A glycine, with no side chain to cover its backbone, lay midway along an exposed strand of the target, a checkpoint protein from flowering plants (Mesangiospermae). That strand and a neighboring helix formed the site for a 63-residue minibinder.

Target sequence: MKFKAFLTENGVNLLEKRFLPALDKMGKVCHLFLTREKAYFLHNLLSGEGIQCVAQFHRETLFDDYRISSQNEDCIAFAIDISLLQRAVRSSVSICSEIGAAGSTANHLQIKLVKKLPPNCTQAMPFLTFETKGYKSAVIQDVPISKPLSRAQVLELQTALDMAQDLPPTLVQVPDLNQLQNFVDRMKHVGDLLNVSICKYGDLHLQISTTLITLGAEFRKLLVIGEKAVAPSEDRNLSAQTRSERAISRGDAQSVQVSVKHFSKSLQCHLAKPDCAFYGIAPRGACLTVIFQFFIPGTHQTDKSISLHCRLPVLDPGT

Starting binder sequence: MKIKIKTEDGISIEVDFNPDKNKKGIYVTYYAEFKDKNYTYYVRLDPDGDLYLDRKPRKKKKK

Nothing was measured at the bench: all structures were computed, and each effect was judged from the predicted interface.

The binder's third strand ran antiparallel to the target strand, with binder residues Y27, T29, Y31, E33 and K35 making backbone hydrogen bonds to target residues R220, E218, G216 (the glycine), T214 and L212, respectively. Binder D16 formed a salt bridge with R186 on the target helix. Each mutant was made from the best design so far, called the template, and compared with it.

## Mutant 1: I26V

Binder I26, in the loop before the third strand, only grazed target Q179. Shortening it to valine was predicted to be tolerated. The valine rested against target P175 and L222, while binder Y27 lost its packing against target R220. Gain and loss may have canceled, and the starting design remained the template.

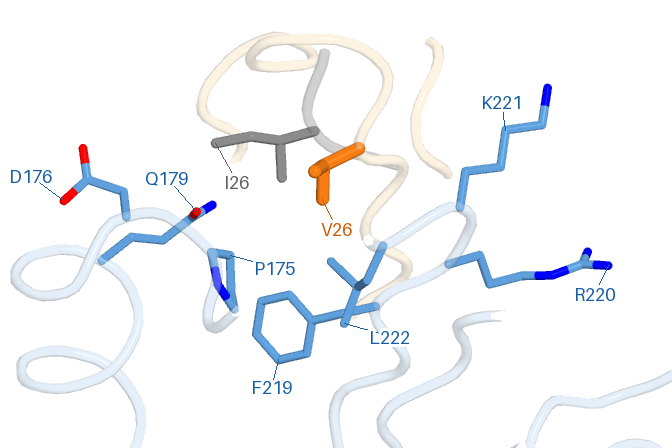
I26V near target P175, Q179 and L222, with the old side chain in gray, the new one in orange and target residues in blue. Each close-up shows one of several predicted models, with close polar atoms joined by dashes; the text counts only contacts that most of the models share.

## Mutant 2: D20Y, Y31K and E33K

Binder D20 lightly brushed target Q179. Besides their backbone pairing, binder E33 hydrogen-bonded to target Q241, and binder Y31 hydrogen-bonded to target H205 and Q207 while lying against H205, G216, A240 and Q241. With tyrosine at 20 and lysines at 31 and 33, the mutant ranked far lower. It could not be placed reliably on the target. Loss of the well-connected Y31 ring was a plausible cause, although no substitution was isolated.

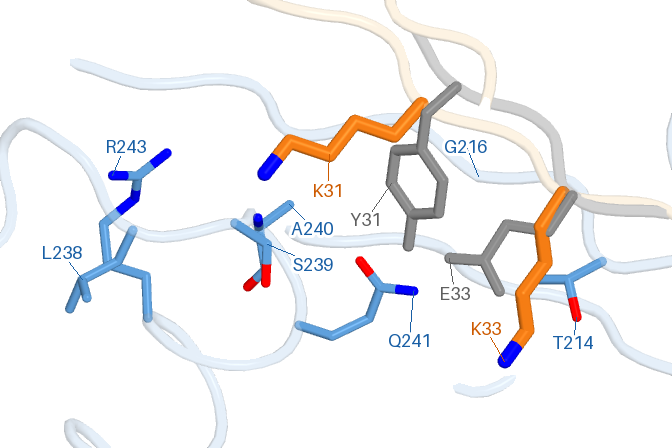
Y31K and E33K laid onto the template's pose, near target T214, G216, A240 and Q241.

## Mutant 3: Y30E, E33L and F34A

Binder Y30 touched target F183 and A217 and hydrogen-bonded to Q179, binder E33 bonded to target T214 and Q241, and binder F34 leaned on target I213. Together, their replacements were predicted to be severely damaging. No dependable arrangement of the complex emerged. Removing aromatic rings and bringing a charge toward a nonpolar patch could both have contributed.

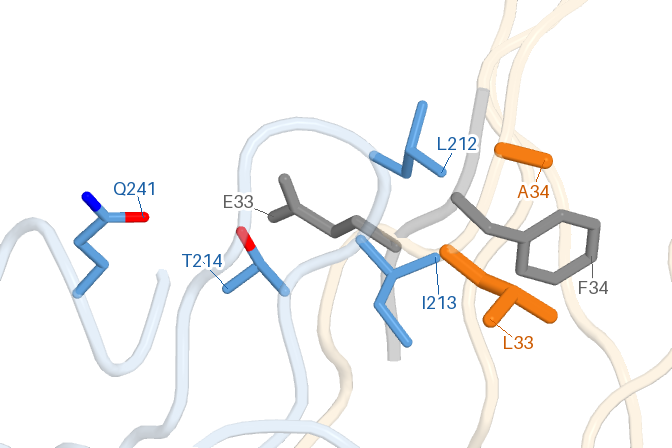
E33L and F34A beside target L212, I213, T214 and Q241.

## Mutant 4: S12V

Binder S12, on the second strand, had no consistent contact with the target. A valine there left the ranking essentially unchanged. It found no partner either, which probably explained why exchanging a polar side chain for a nonpolar one mattered so little.

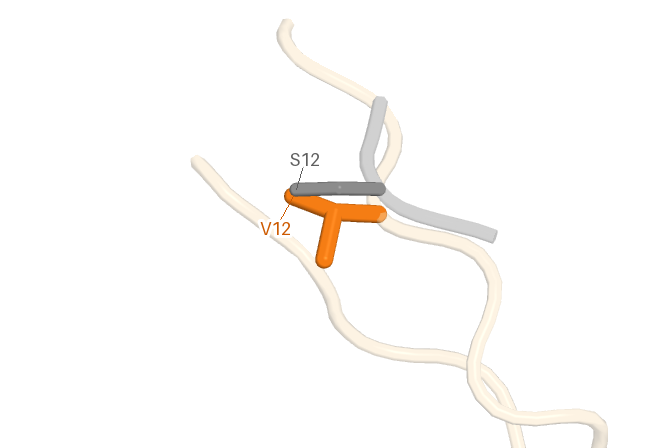
S12V, with no target residue near enough to be drawn.

## Mutant 5: V28L

Binder V28, which sat against target F219, was enlarged to leucine. The mutant performed on a par with the template in silico. Leucine kept the F219 contact and also reached target Q179, but the backbone bond between binder K35 and target L212 disappeared. The position apparently had room for a larger aliphatic group without rewarding it, and valine was retained.

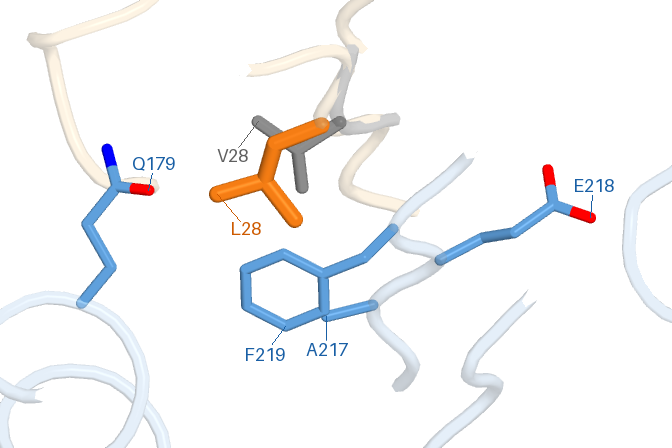
V28L next to target Q179 and F219.

## Mutant 6: Y31T

Threonine replaced binder Y31, whose ring covered target G216 and whose contacts extended to H205, Q207, A240 and Q241. This mutant ranked lower. Threonine preserved the strand pairing and added a hydrogen bond to the G216 backbone, but the tyrosine's other contacts vanished. Binder D16, Y30 and E33 also lost polar links to target R186, Q179 and Q241, respectively, although binder N18 settled against R186. Threonine suits strands, but it was probably too short to fill the space above the glycine.

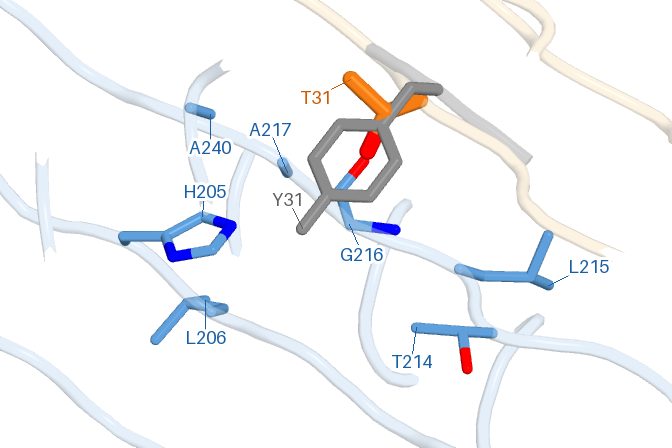
Y31T among target H205, G216 and A240.

## Mutant 7: Y27A

Binder Y27 paired with the backbone of target R220 and lay along R220 and K221. Trimming it to alanine was expected neither to help nor to hurt. Alanine made only glancing contacts, and bonds from binder Y30 to target Q179 and binder K35 to target L212 were lost. Binder I26, however, gained contacts with target Q179 and L222. Either the ring had contributed little or the loop compensated; the template stayed the same.

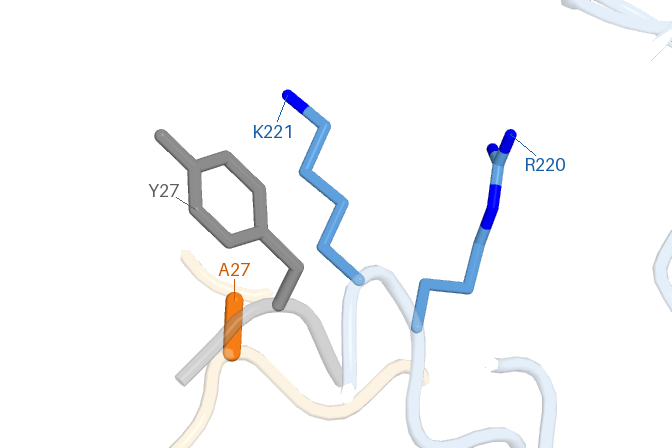
Y27A alongside target R220 and K221.

## Mutant 8: Y31R

Binder Y31, the partner of target H205, Q207 and G216, was exchanged for arginine. The mutant underperformed by a wide margin in silico, and its position on the target was left uncertain. This substitution alone was thus enough to unsettle the modelled complex. Arginine offers length and hydrogen-bond donors, but a flexible, positively charged chain was presumably a poor match for a surface that accommodated a neutral aromatic ring.

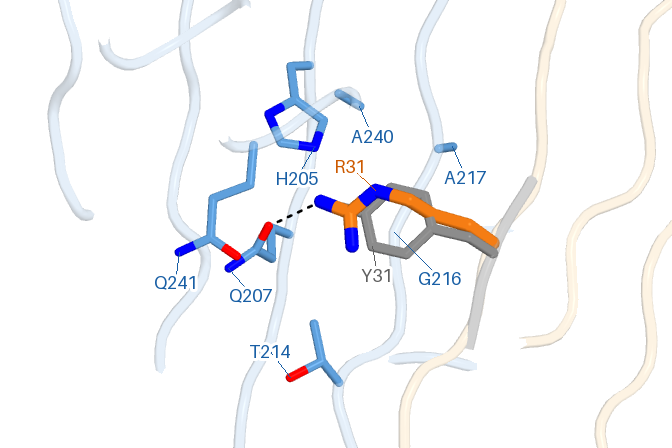
Y31R facing target H205, Q207, G216 and Q241.

## Mutant 9: N18Y, V28A and E33D

In the template, binder N18 made a backbone hydrogen bond with target Q179, binder V28 touched target F219, and binder E33 bonded to target T214 and Q241. The combined substitutions were expected to hurt. The new Y18 lay against target N182 and R186, A28 and D33 kept their predecessors' partners, and binder F17 met target L215. Binder Y27, however, lost its hold on target R220 and K221. Fraying at that end of the strand may have been responsible, but it could not be traced to one substitution.

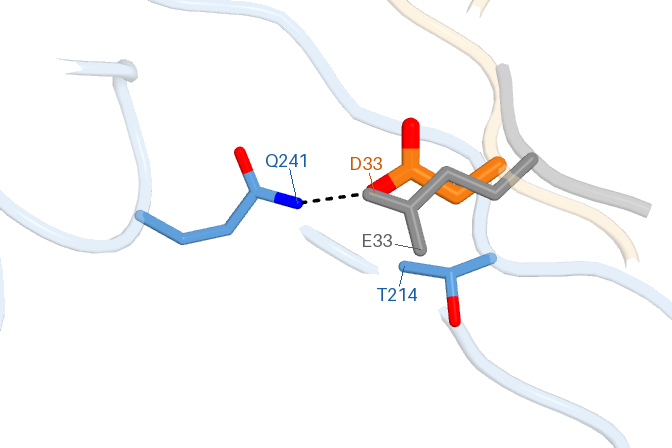
E33D with target T214 and Q241.

## Mutant 10: I11L, D20V and Y30L

Binder I11 had no regular target partner, D20 skimmed target Q179, and Y30 bonded to Q179 while touching target F183 and A217. The triple mutant ranked below the template. L30 kept the nonpolar contacts without the hydrogen bond, L11 and V20 made no lasting contact, and binder Y27 no longer packed against target R220. These modest changes did not single out a cause.

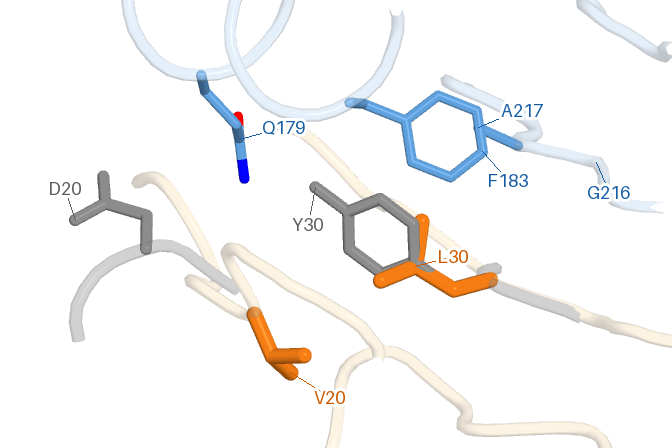
Y30L and D20V near target Q179, F183 and A217.

## Mutant 11: Y27E

Glutamate took the place of binder Y27, which had rested against the basic target residues R220 and K221. The mutant greatly outperformed the template in silico. E27 kept the backbone bond to R220 and the packing against K221, and added a salt bridge to that lysine. Binder N22 and I26 gained contacts with target Q179 and L222, respectively, while binder K35 lost its bond to target L212. Since simply removing the ring in Y27A had been neutral, the complementary charge was the likely benefit. This mutant became the template.

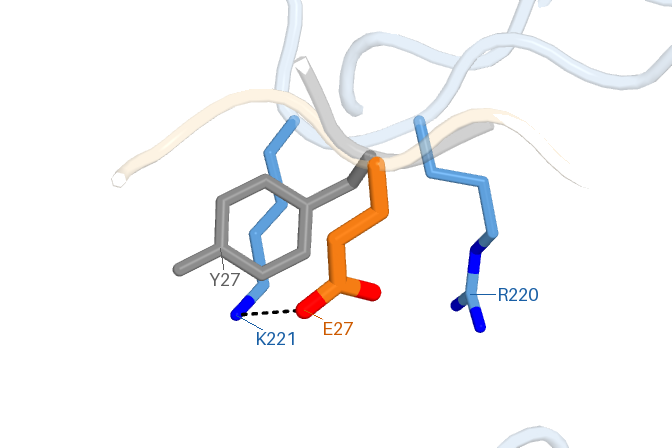
Y27E beside target R220 and K221.

## Mutant 12: E27F, Y31R and K35M

Binder E27 now held the salt bridge to target K221, Y31 still bonded to target H205 and Q207, and K35 scarcely reached target L212. Replacing all three was predicted to be highly damaging, and no trustworthy model of the complex resulted. Y31R had done comparable harm alone and may have sufficed here, although losing the salt bridge could have added to it.

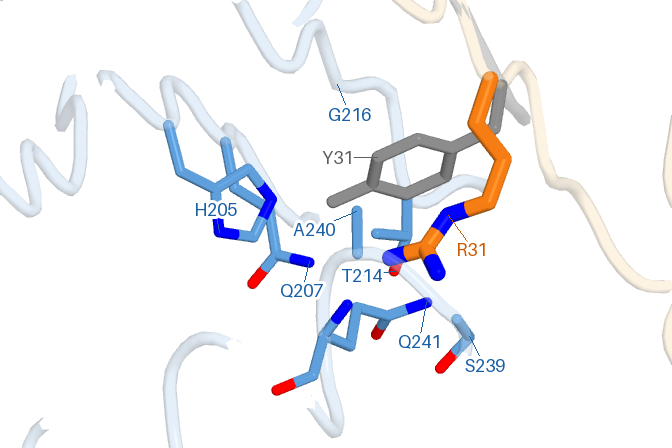
Y31R laid onto the template's pose, near target H205, Q207 and G216.

## Mutant 13: Y30Q

Binder Y30, in contact with target Q179, F183 and A217, was changed to glutamine. The mutant ranked about level with the template and was not carried forward. Glutamine retained only the F183 contact, while binder N18 and V28 also closed against that ring. Neither an aromatic side chain nor its bond to Q179 seemed essential here, perhaps because neighbors could share the packing.

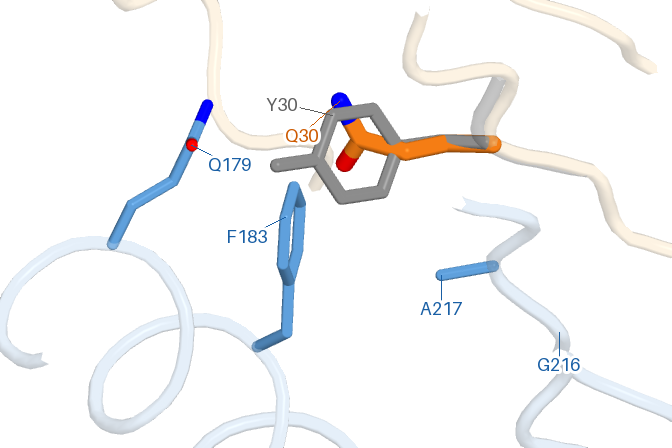
Y30Q among target Q179, F183 and A217.

## Mutant 14: E33S

Serine replaced binder E33, which in this template paired with the backbone of target T214. The mutant underperformed in silico. The pairing survived and binder K35 regained its bond to target L212, but binder Y31 lost contact with target A240. The longer glutamate may have helped to seat the tyrosine, though the contacts at position 33 itself offered no explanation.

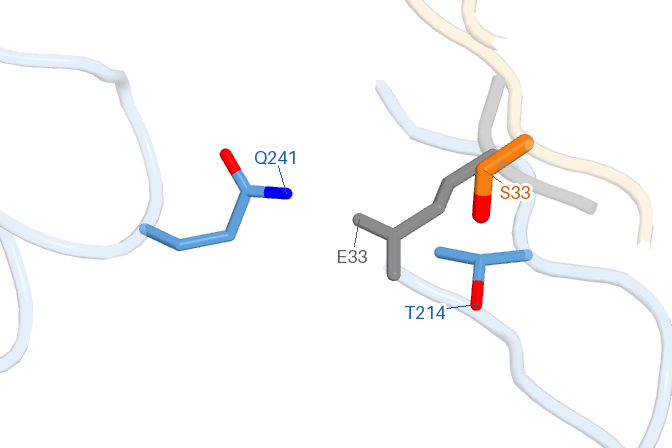
E33S next to target T214 and Q241.

## Mutant 15: I11L, S12T and N18D

Binder I11 and S12 had no persistent target contacts, and N18 only brushed target Q179 in this template. The three substitutions together were predicted to be advantageous. D18 hydrogen-bonded to target N182, L11 just reached target L212, and T12 remained without a partner. In the binder loop, D20 and N22 gained contacts with target Q179 and K24 with target P175, while binder Y30 lost its bond to Q179. Better seating of the loop was a reasonable explanation, but no single substitution could be credited. All three were kept.

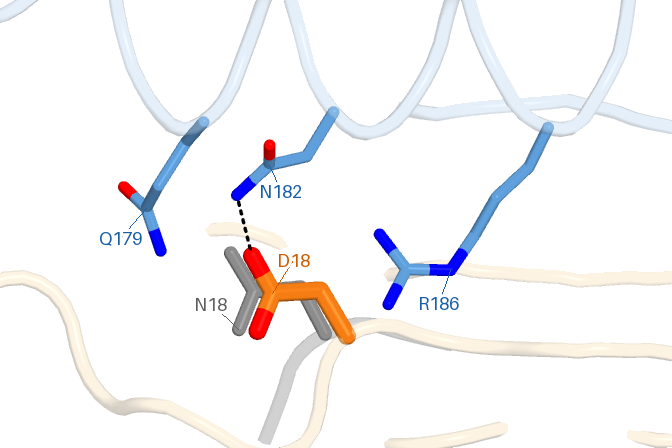
N18D near target Q179, N182 and R186.

## The resulting design

Mutant 15, carrying I11L, S12T, N18D and Y27E, was the best design overall. It ranked far higher than the start, and its interface was predicted with confidence.

Final binder sequence: MKIKIKTEDGLTIEVDFDPDKNKKGIEVTYYAEFKDKNYTYYVRLDPDGDLYLDRKPRKKKKK

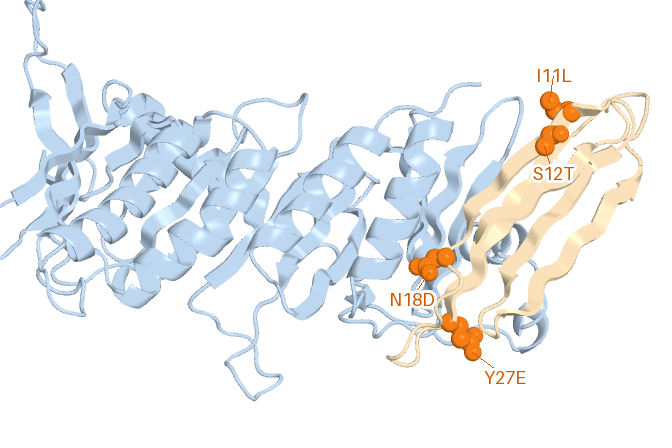
The whole final complex, with the target in pale blue, the binder in pale orange and side chains that differ from the start as orange spheres.

The predictions favored a binder strand paired with the target backbone through positions 27, 29, 31 and 33. The clearest side-chain preferences were tyrosine at 31, covering target G216 and bonding to H205 and Q207, and glutamate at 27, opposite target K221. Glutamate was also preferred at 33, near target Q241. Nonpolar packing came from binder I26 and V28 against target F219, Y30 against target F183, and F34 against target I213, with some latitude at 26, 28 and 30. Acidic binder residues at 16 and 18 met target R186 and N182, although neither was tested alone. The predictions argued against a small or positively charged residue at 31, against serine at 33, and against replacing Y30, E33 and F34 together.